The target, a MutT/Nudix family protein from Geomicrobium: MSQQKVTAYITREYAGETQLLTLTSEDTNWAGVEVPGGTVDPGETLEQALYREIAEESGICKNQLTLVKYLGHNTYQSRTTQEIMIRHNYHLIFTGDSKHVFTHSVESNDIDHGWLYHYEWKTIYNKHVIKLADKLQPGLVELYKLL

The starting design, a 94-residue minibinder: MSLRDKLRYIIELIRKILRSRNKKAQYRFLLKTMAEFIKEFKENGGDDASESDRKRAEFMEIVYEDLRDHARTGMSDEQLEMVIKKIEEFLEEN

The two are predicted to dock like this:
């Protein structure tokens, strides 16, 4: 049995620098730095899930984004249930207006509704400077190959 | 409440999900409770904690992450029983 997940590596160009959109949760800030993403629902395409998760978690709408490339997938196994998780990683470019930092309360029909995420655009100075939560790092490695 | 007691309490919360008609609400309560336990540990001197308590907290984080990964789809009863078993196995050695 497997679950499919999508993950958004969203970049922008700002003041001559490439920046990555990252987030932390106030309630689980110990979990490390993350990027938008989540589970693909039954009947959704990967791209439908991708845009839905970005909107729910960040408030960023599809018309503010350009999907650039599928970065591939990585798999991991649940340590408690042995279920295989398949994470599909995507690179998108943000074309809207955004503050360097902002907060967003998750708007979903699920248990994460109302969770508060703190977003920051982090500058990519060196391909290995930004450290994400372990399960998200492989997609960042693939992104770095394209920058 | 010790980290061992908290892990035993987490098992009881999972058992409550197994017998609940409102599994989603009980699952949300489980996740919130675990996040609070982990946050409390890190805020109240995690760096000064014993190696055993650090290991217990790390294990709780692993279980939390797995439960969170399943939050949208939920876990079947069989999967919840597997989680209980993993916690029980950990407690036997730690």
């Amino acid at each position: 049995m497997s679950q499919q997940k999508v993950t958004a590596y969203i970049t922008r160009e700002y003041a001559g620098e490439t920046q990555l959109l990252t987030l932390t949760s106030e309630d689980t800030n110990w979990a490390g730095v993350e990027v938008p993403g989540g589970t693909v629902d039954p009947g959704e395409t990967l791209e439908q899930a991708l845009y839905r998760e970005i909107a729910e978690e960040s408030g960023i709408c599809k018309n503010q984004l350009t999907l650039v490339k599928y970065l591939g997938h990585n798999t991991y196994q649940s340590r408690t249930t042995q279920e295989i998780m398949i994470r599909h990683n995507y690179h998108l470019i943000f074309t809207g207006d955004s503050k360097h930092v902002f907060t967003h309360s998750v708007e979903s029909n699920d248990i994460d509704h109302g969770w508060l995420y703190h977003y920051e655009w982090k500058t990519i100075y060196n391909k290995h400077v930004i450290k994400l939560a372990d399960k998200l790092q492989p997609g960042l490695v693939e992104l770095y190959k394209l920058l | 409440m010790s980290l061992r007691d908290k892990l035993r309490y987490i098992i009881e919360l999972i058992r409550k999900i197994l017998r609940s008609r409102n599994k989603k609400a009980q699952y949300r309560f489980l996740l919130k409770t675990m996040a609070e336990f982990i946050k409390e540990f890190k805020e109240n001197g995690g760096d000064d904690a014993s190696e055993s308590d650090r290991k217990r907290a790390e294990f709780m984080e692993i279980v939390y992450e797995d439960l969170r990964d399943h939050a949208r789809t939920g876990m079947s009863d069989e999967q919840l029983e597997m989680v209980i078993k993993k916690i029980e196995e950990f407690l036997e050695e730690n």

The binder's helix 3 runs across a mixed polar and charged site, reaching target residues K5, W30, D41, Y76, W115 and K135. Helix 2 meets the target's W30 and its N109–I111 loop, while helices 3 and 4 share its S78–E83 stretch. All structures and binding outcomes here are computed rather than measured.

## Trial 1: E58D

Does the prediction show a gain, a loss or no change from E58D? Essentially no change. This helix 3 position makes no lasting target contact with either acid. Binder K24 loses its salt bridge to target D110, at no evident cost. The starting sequence remains the working design.

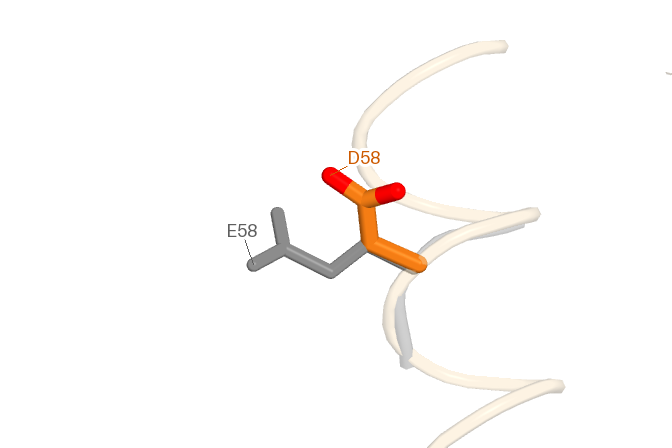
E58D, with no target residue near enough to draw; close-ups show old side chains in gray, new ones in orange and target residues in blue. The close-ups each come from a single predicted structure, whose polar contacts are dashed; only those that persist from model to model count as bonds in the text.

## Trial 2: D66A

Is D66A a predicted help, a hindrance or neither? Neither, really. On helix 3, D66 hydrogen-bonds to the target's S78, R79 and T80, whereas alanine only rests against T80. Those bonds may do little more than repay the cost of stripping water from the aspartate. D66 stays.

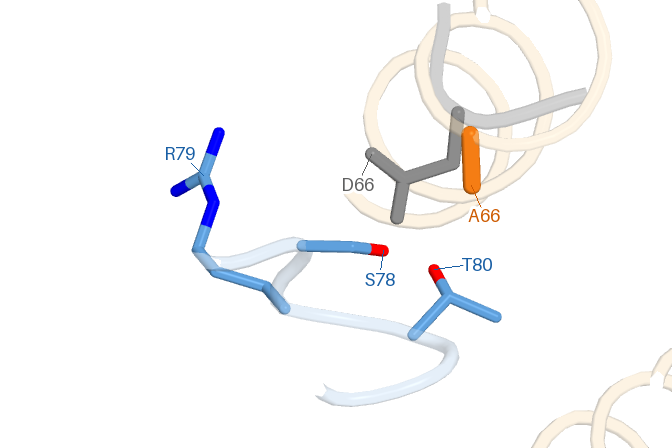
D66A beside target residues S78, R79 and T80.

## Trial 3: I38K

Is the I38K variant modelled as a poorer binder than the working design? Yes, far poorer. I38 on helix 2 lies against the target's W30, and with lysine no reliable complex emerges. A branched hydrocarbon probably suits that ring better than a flexible, charged chain. I38 is kept.

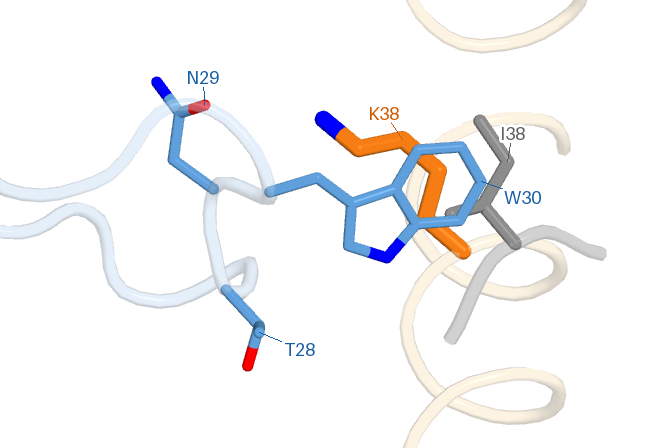
I38K with target residues T28, N29 and W30.

## Trial 4: R21G

Is R21G expected to bind worse than the working design? No, they're comparable. Neither arginine nor glycine engages the target consistently from this binder loop, which may explain the tolerance. The edit is not adopted.

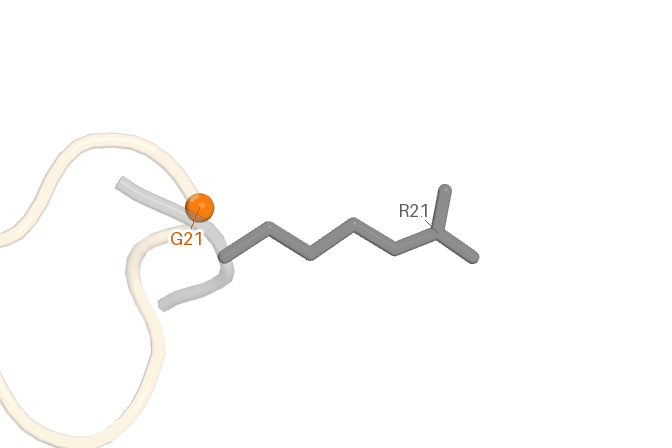
R21G, with no target residue close enough to show.

## Trial 5: Q79V

Can Q79V be regarded as beneficial for predicted binding? No, it is detrimental. The binder's Q79, on helix 4, leans on target T81 and hydrogen-bonds to target E83. Valine is shorter, cannot make that bond and only grazes T81. New contacts elsewhere, including a salt bridge from binder R72 to target E53, apparently fail to compensate. Glutamine stays.

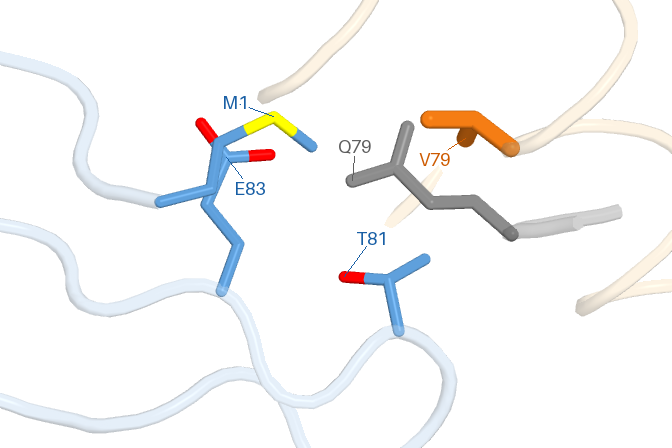
Q79V near the target's M1, T81 and E83.

## Trial 6: L67A

Gain, loss or no change in modelled binding from L67A? A gain. Neither side chain at this helix 3 position holds a contact with the target, so the contacts offer no explanation. A smaller residue might let the binder's helices settle differently. L67A enters the working design.

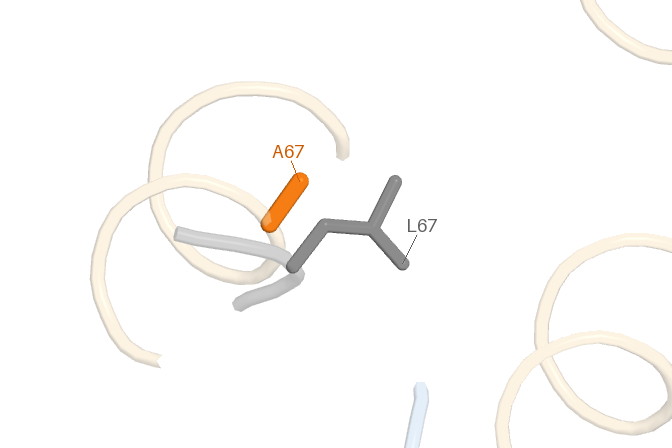
L67A, with no target residue within drawing range.

## Trial 7: Q79E/V83A

What is the computed verdict on Q79E/V83A? A major hindrance. The binder's V83, on helix 4 with Q79, previously brushed target T80 and T81; now the complex cannot be placed with confidence. Glutamate at 79 would replace a hydrogen-bond donor with a negative charge facing target E83, while alanine could loosen helix packing. Either may be responsible, and both are dropped.

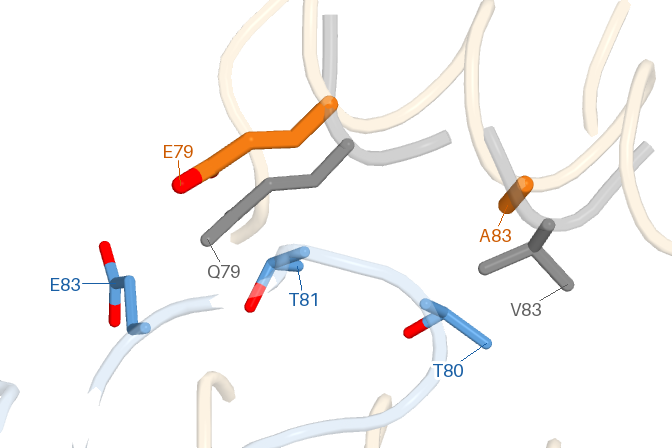
Q79E/V83A with target residues T80, T81 and E83.

## Trial 8: D69K

Does D69K make a poorer predicted binder than the working design? Yes, a much poorer one. D69 on helix 3 sits against the target's K5, hydrogen-bonds to its Y76 and forms a salt bridge with its K135. The variant yields no trustworthy binding arrangement, plausibly because it brings a positive charge to two target lysines. D69 is retained.

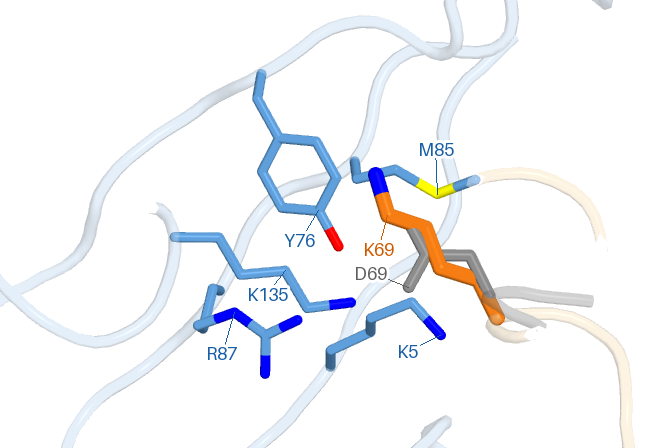
D69K laid onto the earlier design's pose, among target residues K5, Y76, M85, R87 and K135.

## Trial 9: V63W/A71Q

Is V63W/A71Q worse at binding in the model? Yes, worse. Both helix 3 positions turn a glancing contact into a fuller one, W63 with target T80 and Q71 with target I111. However, binder M82 loses touch with target T81. The added bulk may displace helix 4, though neither edit can be singled out. The working design is unchanged.

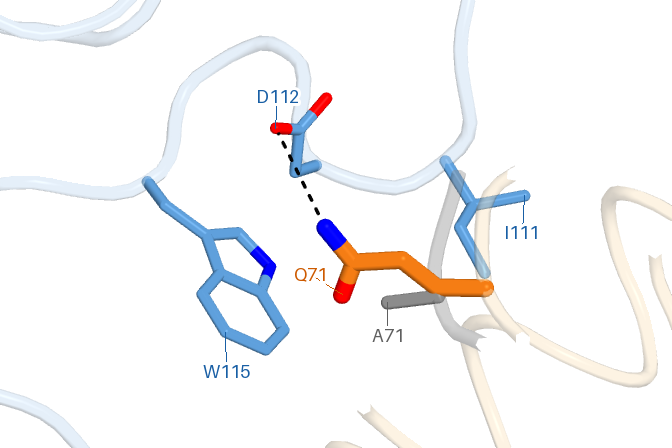
A71Q beside the target's I111, D112 and W115.

## Trial 10: Q79M

Is Q79M expected to benefit target engagement? No, it is detrimental. Methionine preserves the packing against target T81 but gives up the hydrogen bond to target E83. Together with the valine and glutamate variants, this suggests that the position needs a donor as well as length. Q79 stays.

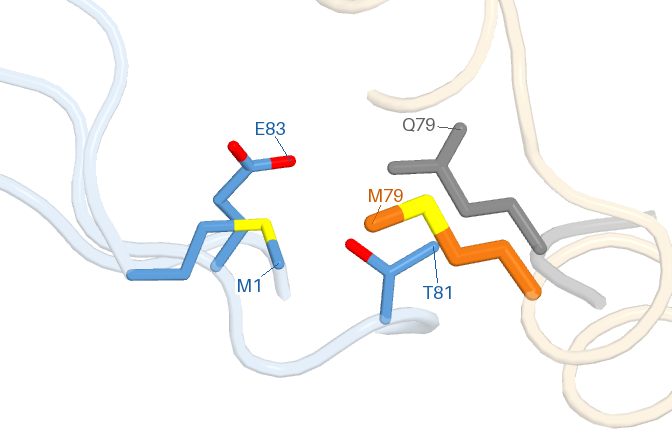
Q79M near target residues M1, T81 and E83.

## Trial 11: V63T

Does V63T bring a computed gain, a loss or no change? A loss. Threonine skims target T80 just as valine does, so the contacts leave this unexplained. Its hydroxyl may be less comfortable in the binder's own packing than valine's methyl group. V63 is kept.

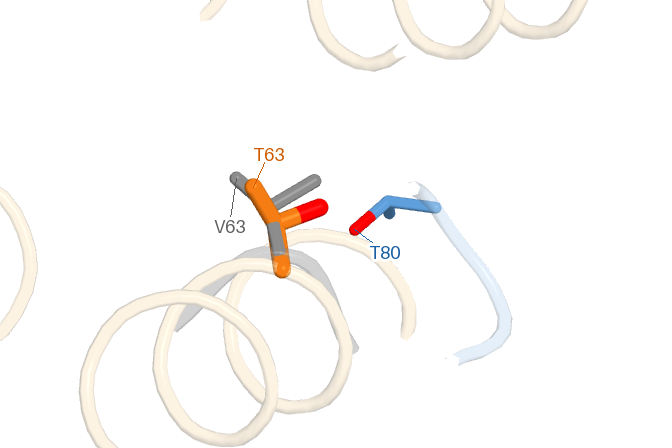
V63T next to the target's T80.

## Trial 12: R68E/R72Q

Would R68E/R72Q help, hinder or do neither for predicted binding? It hinders. On helix 3, R68 pairs with target E34 and lies against target W115, whereas E68 merely brushes target K135. R72 forms salt bridges with the target's D41, E56 and D110. Q72 keeps some packing and avoids the like charge of target R52, but replaces those bridges with a hydrogen bond to D41. These acidic surroundings seem to favor positive charge, although the two edits' effects cannot be separated. Both arginines stay.

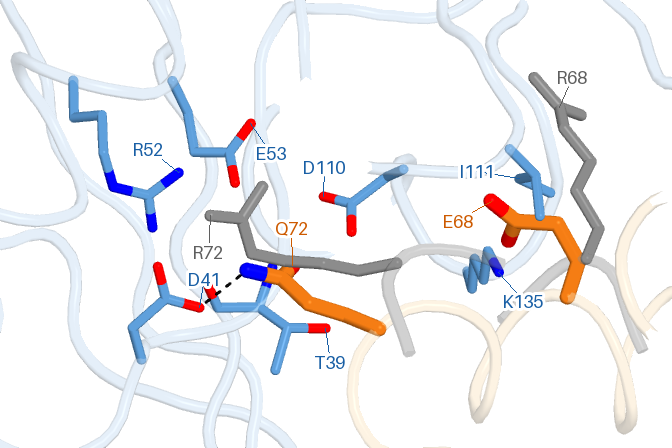
R68E/R72Q with target residues including D41, R52, D110 and K135.

## Trial 13: Y27E

Is the Y27E variant predicted to be a poorer binder than the working design? No, it is a better one. On helix 2, glutamate has less contact with target I111 than tyrosine had. Binder A71 now sits against I111, while binder R68 and M75 lose packing with target W115 and T81, respectively. Removing the ring may let the helices reseat, but these shifts do not clearly account for the gain. Y27E joins L67A in the working design.

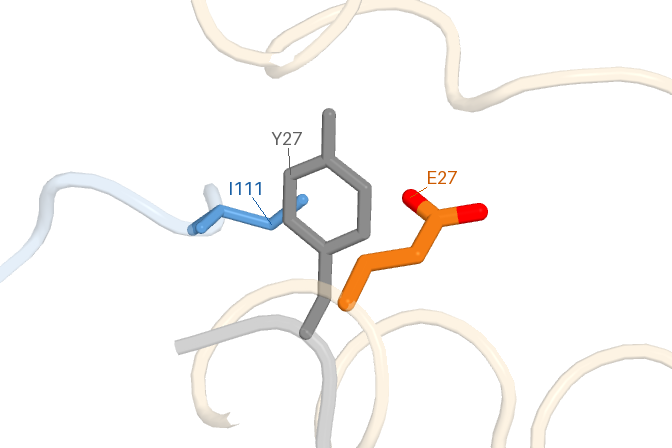
Y27E beside the target's I111.

## Trial 14: M82I

Is M82I computed to bind worse than the working design? Yes, far worse. The binder's M82 on helix 4 fits against target T81 and Q82, while isoleucine only grazes target T80 and T81. Binder H70 also loses its hold on target T81 and M85. Methionine's long, unbranched chain probably fits this junction in a way the stiffer isoleucine cannot. M82 is retained.

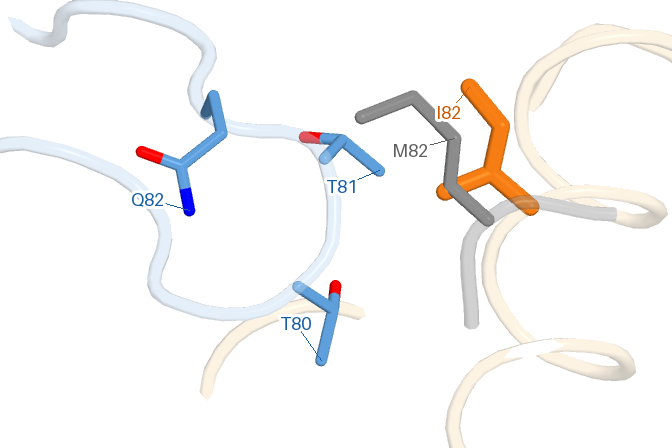
M82I with target residues T80, T81 and Q82.

## Trial 15: H70Y/A71K

Can H70Y/A71K be regarded as beneficial for modelled binding? Yes, it is beneficial. On helix 3, Y70 keeps histidine's hydrogen bonds to target T81 and E83 and its packing with T81 and M85, and adds packing against E83.

A71 simply rested against target I111. K71 forms a salt bridge with the target's E57, hydrogen-bonds to its Y117, lies along its D112 and W115, and makes a backbone-to-backbone hydrogen bond with I111. Lysine's hydrocarbon stem and charged tip seem well matched to this aromatic, acidic patch. The edits share the credit, and both are carried forward.

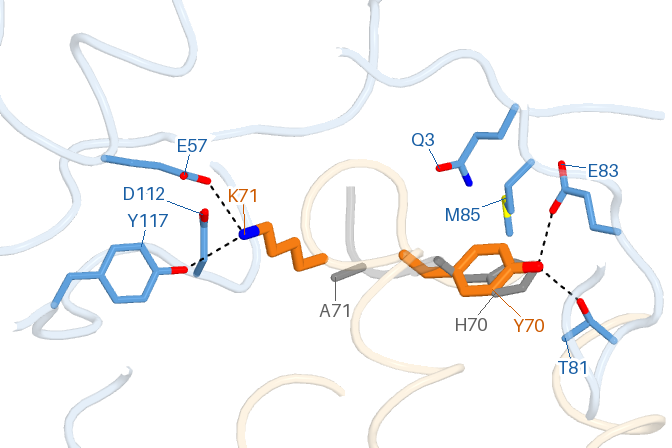
H70Y/A71K among target residues including E57, T81, E83, M85, D112 and Y117.

The best design overall carries Y27E/L67A/H70Y/A71K and is predicted to bind far better than the start, with a confidently modelled interface.

Its sequence: MSLRDKLRYIIELIRKILRSRNKKAQERFLLKTMAEFIKEFKENGGDDASESDRKRAEFMEIVYEDARDYKRTGMSDEQLEMVIKKIEEFLEEN

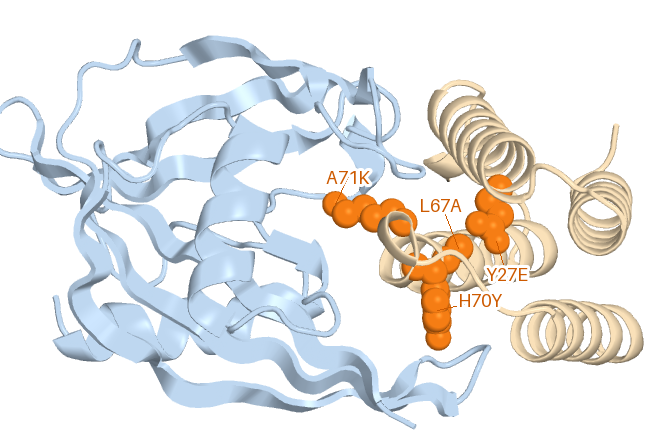
The final complex, with the target in pale blue, the binder in pale orange and side chains that differ from the start as orange spheres.

## What this target wants

The predictions favor a charge-matched helix 3: aspartate at binder position 69 for target K5 and K135, and arginines at 68 and 72 for the target's acids. Tyrosine at 70 and lysine at 71 are favored as a pair. Around these, the models prefer hydrophobic I38 against target W30, flexible M82 against target T81, and Q79 as a donor to target E83.

They also favor valine at binder position 63, alanine at 67 and glutamate at 27, for reasons the contacts do not settle. Positions 21, 58 and even the well-connected 66 tolerate the substitutions tried. The predictions argue against lysine at 38 or 69, isoleucine at 82, removing both arginines, or giving up the hydrogen bond at 79.